Engineer: The target is an ApaG domain-containing protein from Moritella.

Target sequence: MVSVADSFTLIIDTEYVEEVSVPAQHRYFFTYTITLTNPLSQSVNLSSIQLLLTDSDGTVSELNNPFQDNDYLISSQQDFCYSNDIITHSPLSIVQGKIELQLNASELVVITVEPFRLVTPNLLH

Starting minibinder: NEEELAYAKYLAKQLMYLKGIPRDNPGMSEEDYLEVFAQIGEVRKELNKYPSKYKKELAKYMKAQ

This is the structural model for those sequences.
């Protein structure tokens, strides 16, 4: 079933929000946006976004799953766009995980969220 | 509809306002900072309920502000 998952387009955008951050107090504010495009000729039901944040000290925490009570239907050829904010305690963290889609009652597709960085601009130099 | 879009625009403006508070108040306590972050989270939660087509229009609206 790998080929179906590979057909979905997943784009991750991240932003360090300097005006909200307080580095002297180890508070780094990031925003990330997930855009997922359904390439299929049928609707799919997005049932979970499961992300883990790994801080520079190795601490792992779960990020909010917005779909605990309800699923989100993504129509054929349409986008799903989700943004969230995170406060980290270091200028570099890694986020990774998975997105689960239900095609029908018995068919589950898992989209891997490849590791992406939440990093302040000064570390990019 | 127009009412939904107008409310989404209101939420987007609230988000911008909330994000400005820490910058304008660099000496704020950790407790106050976390409260602002919690309020940002509530606004973000509401905004995420809107379809992606509204989010593109909201981005244009916010740039014009």
């Amino acid at each position: 079933m790998v080929s179906v998952a590979d057909s979905f387009t997943l784009i991750i955008d991240t932003e360090y929000v300097e005006e909200v951050s307080v580095p002297a107090q180890h508070r780094y504010f990031f925003t990330y946006t997930i855009t997922l495009t359904n390439p299929l000729s049928q609707s799919v039901n997005l049932s979970s976004i499961q992300l883990l944040l790994t801080d520079s000290d190795g601490t792992v925490s779960e990020l909010n799953n917005p779909f605990q009570d309800n699923d989100y239907l993504i129509s054929s050829q349409q986008d799903f766009c989700y943004s969230n904010d995170i406060i980290t305690h270091s200028p570099l963290s890694i986020v990774q995980g998975k997105i689960e889609l239900q095609l029908n009652a018995s068919e589950l597709v898992v989209i891997t969220v490849e590791p992406f960085r939440l990093v302040t601009p000064n570390l990019l130099h | 509809n127009e009412e939904e879009l107008a409310y989404a625009k209101y939420l987007a403006k609230q988000l911008m306002y909330l994000k400005g508070i820490p910058r304008d108040n660099p000496g704020m306590s950790e407790e106050d900072y976390l409260e602002v972050f919690a309020q940002i989270g509530e606004v973000r939660k509401e905004l995420n309920k809107y379809p992606s087509k509204y989010k593109k229009e909201l981005a244009k609206y916010m740039k014009a502000q």

Analyst: All structures and binding outcomes here are predictions, with no measurements behind them.

Engineer: The first trial changes the binder's F to Q at position 37, in helix 2. The ring rests against target F29, D85, I86 and I87. What happens?

Analyst: Predicted affinity decreases sharply, and the model cannot place the binder reliably. A polar amide is probably a poor substitute for a ring on this largely hydrophobic patch.

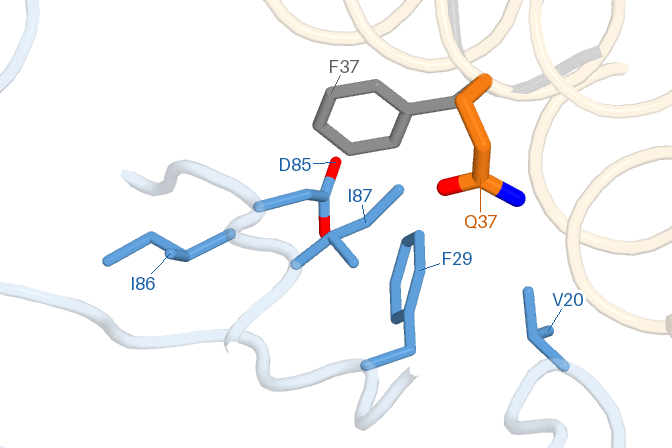
F to Q at position 37, overlaid on the earlier pose, with the old side chain gray, the new orange, and target F29, D85, I86 and I87 blue. Only one of the repeated predictions is pictured each time, with dashes for its possible hydrogen bonds; the text counts only contacts that most of the models share.

Engineer: Next come F to N at position 37 and R to S at position 44. Further along helix 2, R44 touches target S83 and forms a salt bridge with D85.

Analyst: The pair scores far below the starting design, with no dependable pose. Losing both the ring and the charge pair could explain it, though their shares are unknown.

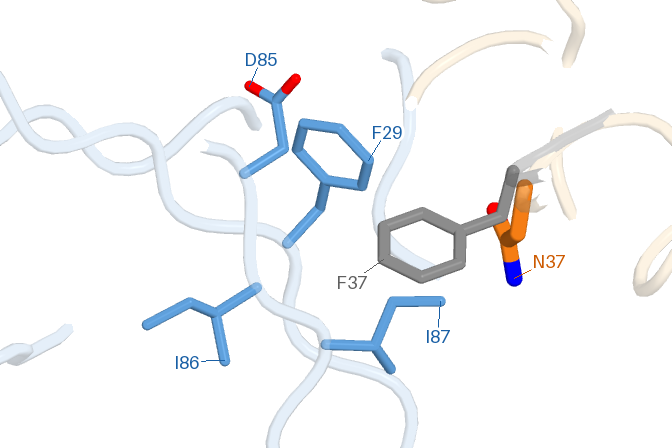
F to N at position 37, overlaid on the earlier pose beside target F29, D85 and I87.

Engineer: What about R to E at position 44 with N to D at position 48? R44 pairs with target D85, while N48 touches target Y82 and hydrogen-bonds to the S83 backbone.

Analyst: That is expected to hurt badly, and no reliable complex emerges. Two new negative charges near target D85 plausibly turn attraction into repulsion.

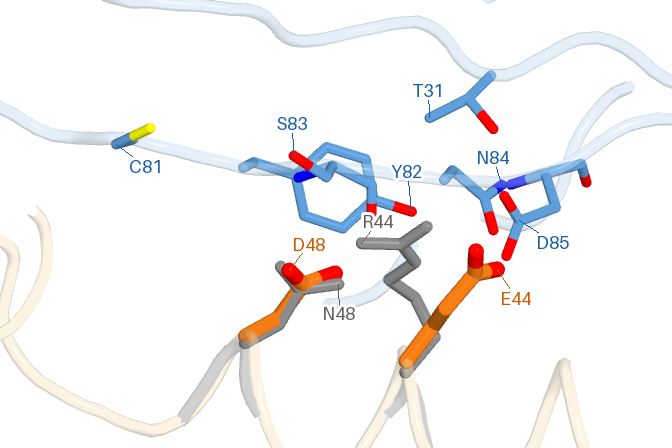
R to E at position 44 and N to D at position 48, overlaid on the earlier pose near target Y82, S83 and D85.

Engineer: Now K to V at position 19, in helix 1, and M to R at position 28, in the loop. K19 lies against target V20 and F29; M28 has no lasting contact.

Analyst: By the model, this variant is less likely to bind, so the start remains the incumbent. Its placement is uncertain. Valine may lack the necessary reach, but the loop mutation could also matter.

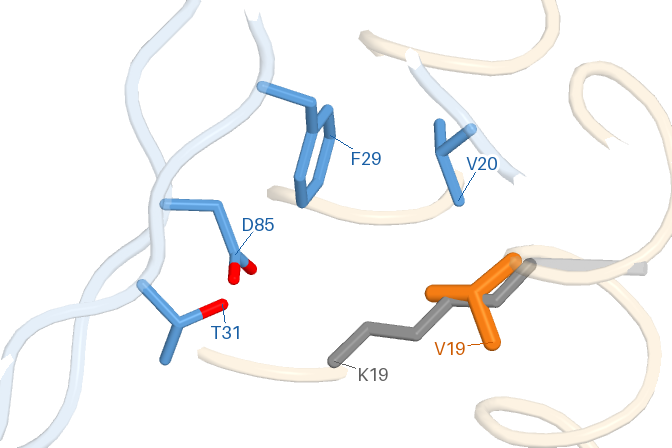
K to V at position 19, overlaid on the earlier pose near target V20 and F29.

Engineer: And K to R at position 19 with Y to F at position 33? K19 meets target V20 and F29. Y33, in helix 2, touches target V20, V22, R27 and I87 and hydrogen-bonds to the V20 backbone.

Analyst: Predicted affinity increases, and both mutations enter the incumbent. R19 contacts target V17 and V20, hydrogen-bonds to T31 and forms a salt bridge with D85. F33 keeps only target R27 and I87. Arginine's added polar contacts may outweigh the lost hydroxyl, though neither mutation is isolated here.

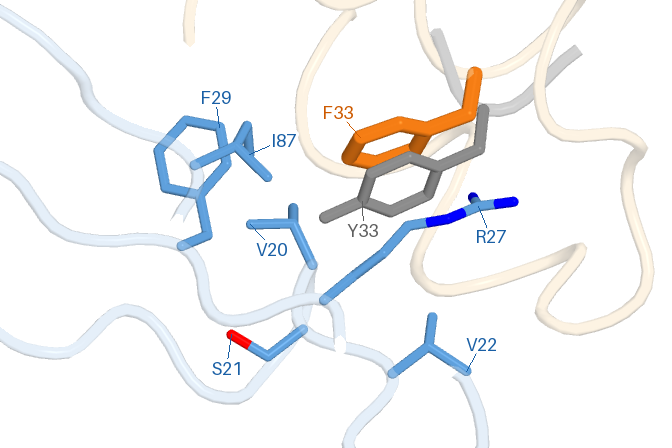
Y to F at position 33, with target V20, V22, R27 and I87.

Engineer: Binder S52, in helix 2, touches target D79 and hydrogen-bonds to its backbone. How does S to K at position 52 fare?

Analyst: It scores below the incumbent. Lysine gains a salt bridge with target D79 and touches C81, but gives up the backbone bond. A flexible charge pair may be poor compensation.

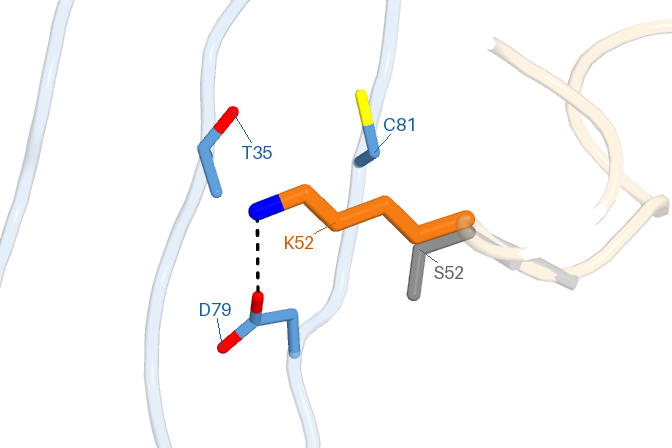
S to K at position 52, with target T35, D79 and C81.

Engineer: Next are R to Y at position 23 and N to L at position 48. R23, in helix 1, leans on target E19; N48 holds target Y82 and the S83 backbone.

Analyst: Together they are predicted to be strongly deleterious, leaving no trustworthy pose. Leucine cannot make asparagine's side-chain hydrogen bond, and tyrosine removes a positive charge beside target E19. Either could be responsible.

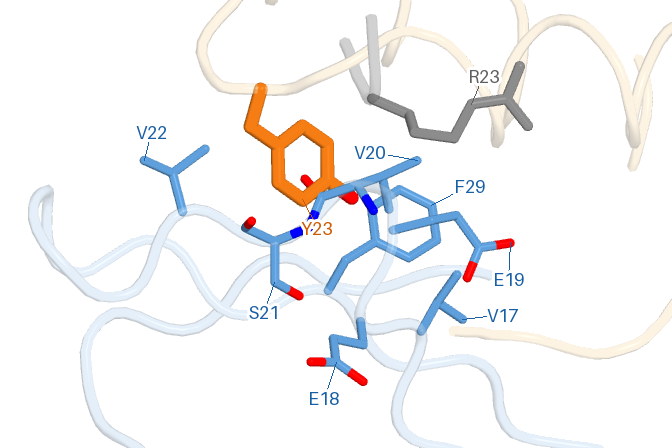
R to Y at position 23, overlaid on the earlier pose near target E19 and V20.

Engineer: What of P to L at position 22, in helix 1, with S to A at position 29, in the loop? P22 touches target V20, and S29 has no regular partner.

Analyst: Predicted affinity increases greatly, making this the incumbent. L22 covers target V20 and F29, while A29 still has no steady contact. Binder R19 loses its bonds to target T31 and D85, and binder I40 leaves target F29. Leucine may offer better hydrophobic coverage and a more regular helix, but alanine could contribute too.

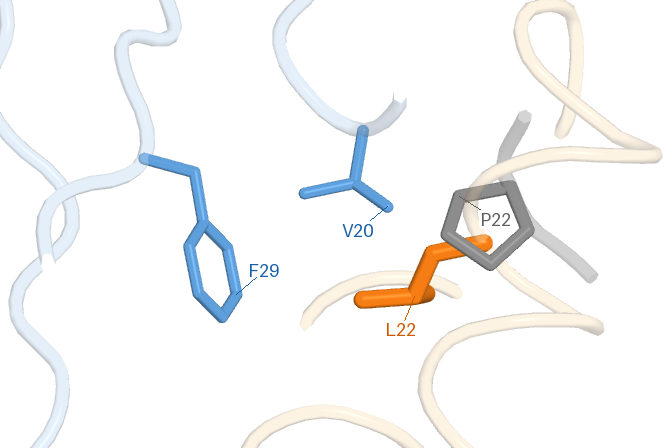
P to L at position 22, with target V20 and F29.

Engineer: Then R to S at position 44 and Y to I at position 50, both in helix 2. R44 touches target S83 and pairs with D85; Y50 only grazes target Y72.

Analyst: These are expected to hurt. S44 hardly reaches target S83, N84 and D85, and I50 remains marginal. Binder R19 regains its bridge to target D85, but that apparently does not make up for what is lost.

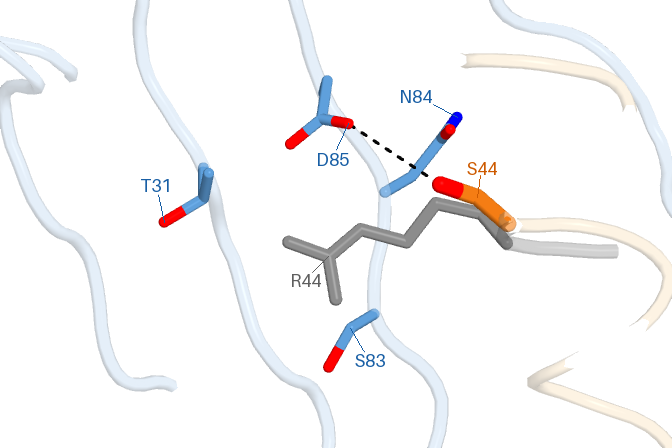
R to S at position 44, with target S83, N84 and D85.

Engineer: Binder F33 sits against target R27 and I87. What does reverting it, F to Y at position 33, do?

Analyst: It is predicted to be neutral, so F33 stays. Tyrosine keeps both contacts and restores the hydrogen bond to the target V20 backbone. The hydroxyl seems optional, which suggests that R19 drove the earlier paired gain.

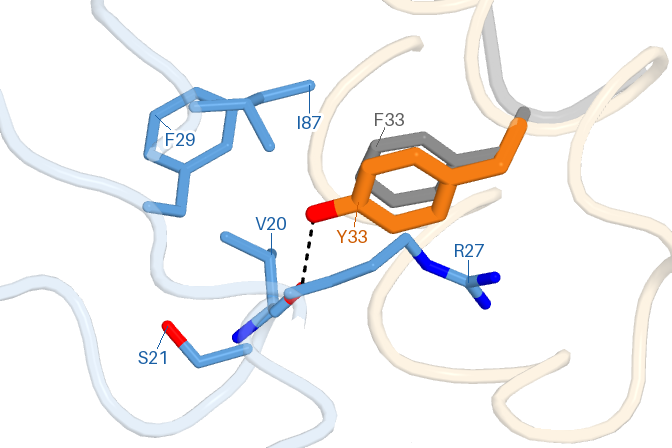
F to Y at position 33, with target V20, R27 and I87.

Engineer: Now P to V at position 26 and N to V at position 48. Loop residue P26 skims target V22, Q25 and R27; N48 engages target Y82 and S83.

Analyst: Predicted affinity decreases. V26 rests on target V22, and V48 on target F67, F80 and Y82, while binder S52 gains hydrogen bonds. Losing the bond from N48 to the target S83 backbone may cost more than all this returns, though the loop mutation clouds the reading.

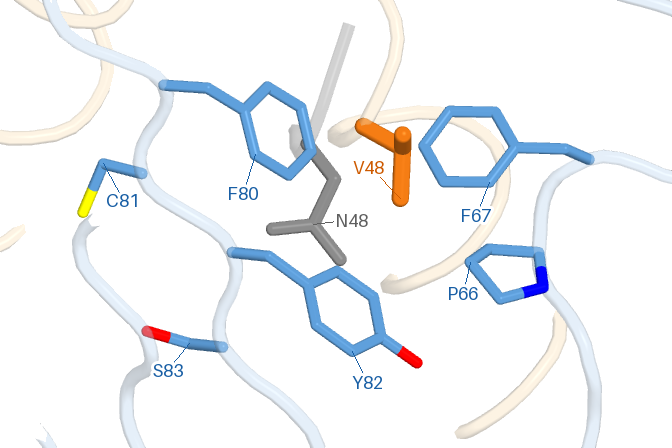
N to V at position 48, with target F67, F80, Y82 and S83.

Engineer: How about K to M at position 55? This helix 2 lysine touches target C81 and hydrogen-bonds to its backbone.

Analyst: It scores about level with the incumbent and is not kept. Methionine preserves the contact without the bond, so a long side chain may be enough here.

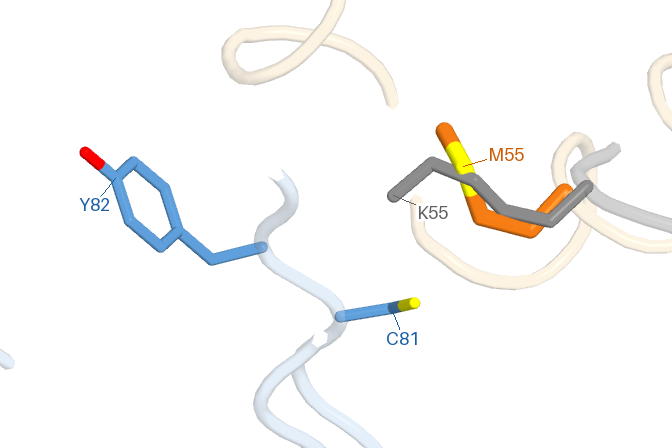
K to M at position 55, with target C81 and Y82.

Engineer: Also in helix 2 are E to W at position 30 and P to Y at position 51. E30 brushes target R27, and P51 brushes target Y72.

Analyst: Predicted affinity is essentially unchanged, and the incumbent stands. W30 settles against target R27 and Y51 against target C81, but binder F33 and S52 lose contact with target R27 and D79, respectively. Gains and losses may cancel.

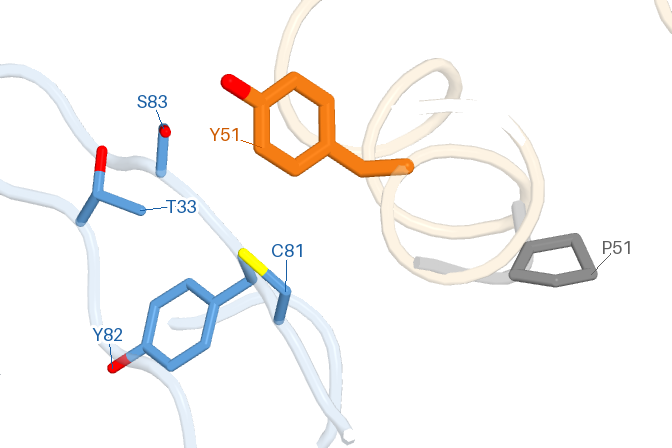
P to Y at position 51, with the old binder overlaid on the new pose near target C81 and Y82.

Engineer: What follows from R to V at position 19 with K to R at position 49? R19 currently touches target V17, and K49, in helix 2, scarcely meets target Y72.

Analyst: The model makes this variant far less likely to bind. V19 only grazes target V20, and R49 stays at the fringe near target N70 and Y72. Both trials with V19 lose ground, suggesting that reach matters, although each carries a second mutation.

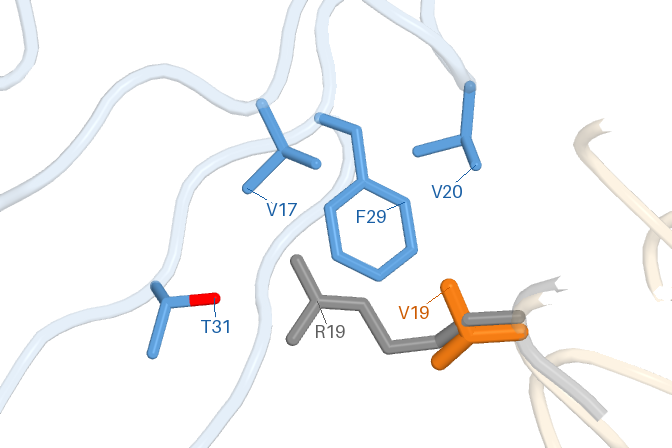
R to V at position 19, with target V17, V20, F29 and T31.

Engineer: And N to H at position 48 with K to Y at position 49? N48 contacts target Y82 and the S83 backbone; K49 lightly touches target Y72.

Analyst: The pair is predicted to be deleterious. H48 meets target P66, F67 and Y82, Y49 makes only glancing contacts, and binder R19 recovers its polar bonds. Again the bond to the target S83 backbone disappears, a plausible cause.

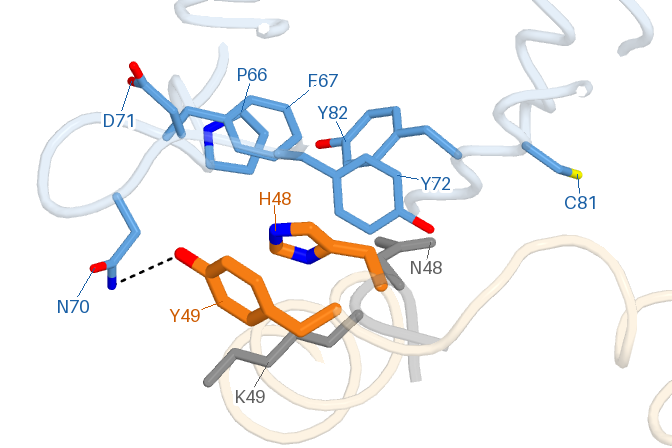
N to H at position 48 and K to Y at position 49, with target P66, F67, Y72 and Y82.

Engineer: Next is P to L at position 51 alone, where proline just skims target Y72.

Analyst: It scores above the incumbent and replaces it. L51 nestles against target C81 and Y82, and binder S52 trades contact with target D79 for a hydrogen bond to the C81 backbone. Y51 also removed proline and saw that shift, without a net gain alongside W30, so leucine's particular fit may be what counts.

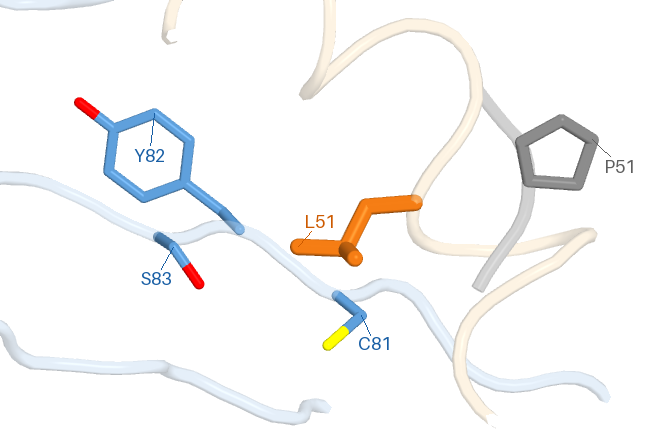
P to L at position 51, with the old binder overlaid on the new pose near target C81, Y82 and S83.

Engineer: Binder L22 covers target V20 and F29. What about L to V at position 22?

Analyst: That is expected to make little difference, and L22 stays. Valine retains only target V20, so touching target F29 probably does not by itself explain the earlier large gain.

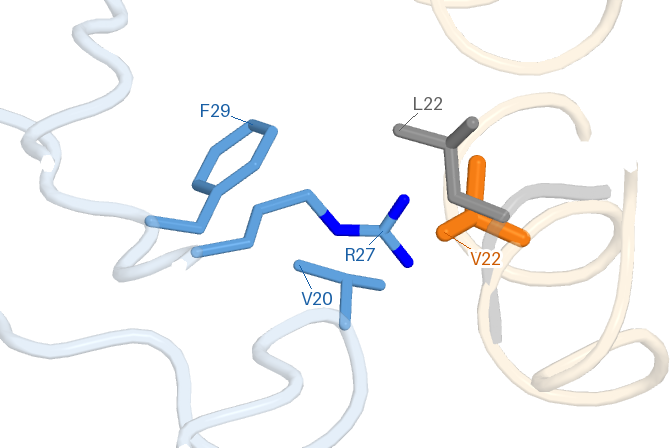
L to V at position 22, with target V20, R27 and F29.

Engineer: Which design is best overall?

Analyst: The incumbent carrying R19, L22, A29, F33 and L51. It scores far above the start, with a confidently modelled interface.

Final sequence: NEEELAYAKYLAKQLMYLRGILRDNPGMAEEDFLEVFAQIGEVRKELNKYLSKYKKELAKYMKAQ

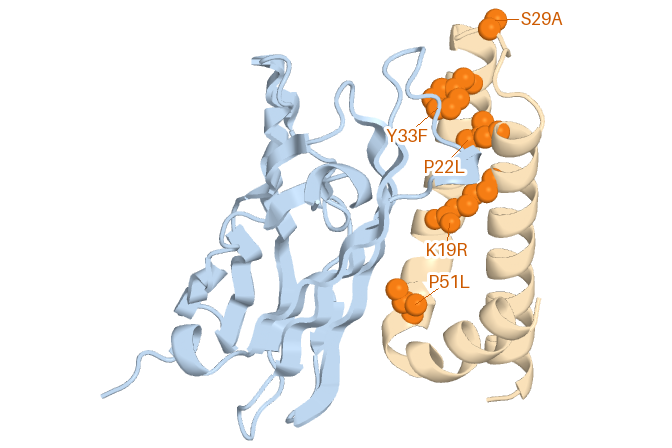
The final complex, with the target pale blue, the binder pale orange and side chains that differ from the start as orange spheres.

Engineer: What does this target want from a binder?

Analyst: The predictions favor a hydrophobic core, with F37 on target F29, I86 and I87, and either F or Y at position 33 against target R27 and I87. Beside it they favor arginines at 19 and 44, within reach of target D85, and N48 bonding to the target S83 backbone, although the evidence for these three comes from paired mutations. Leucine at 51 suits target C81 and Y82, and leucine or valine at 22 suits target V20. Serine is preferred to lysine at 52, while 55 accepts lysine or methionine.

They disfavor polar amides at 37, short side chains at 19 or 44, acids at 44 and 48 together, and trading the hydrogen bond at 48 for extra nonpolar contact.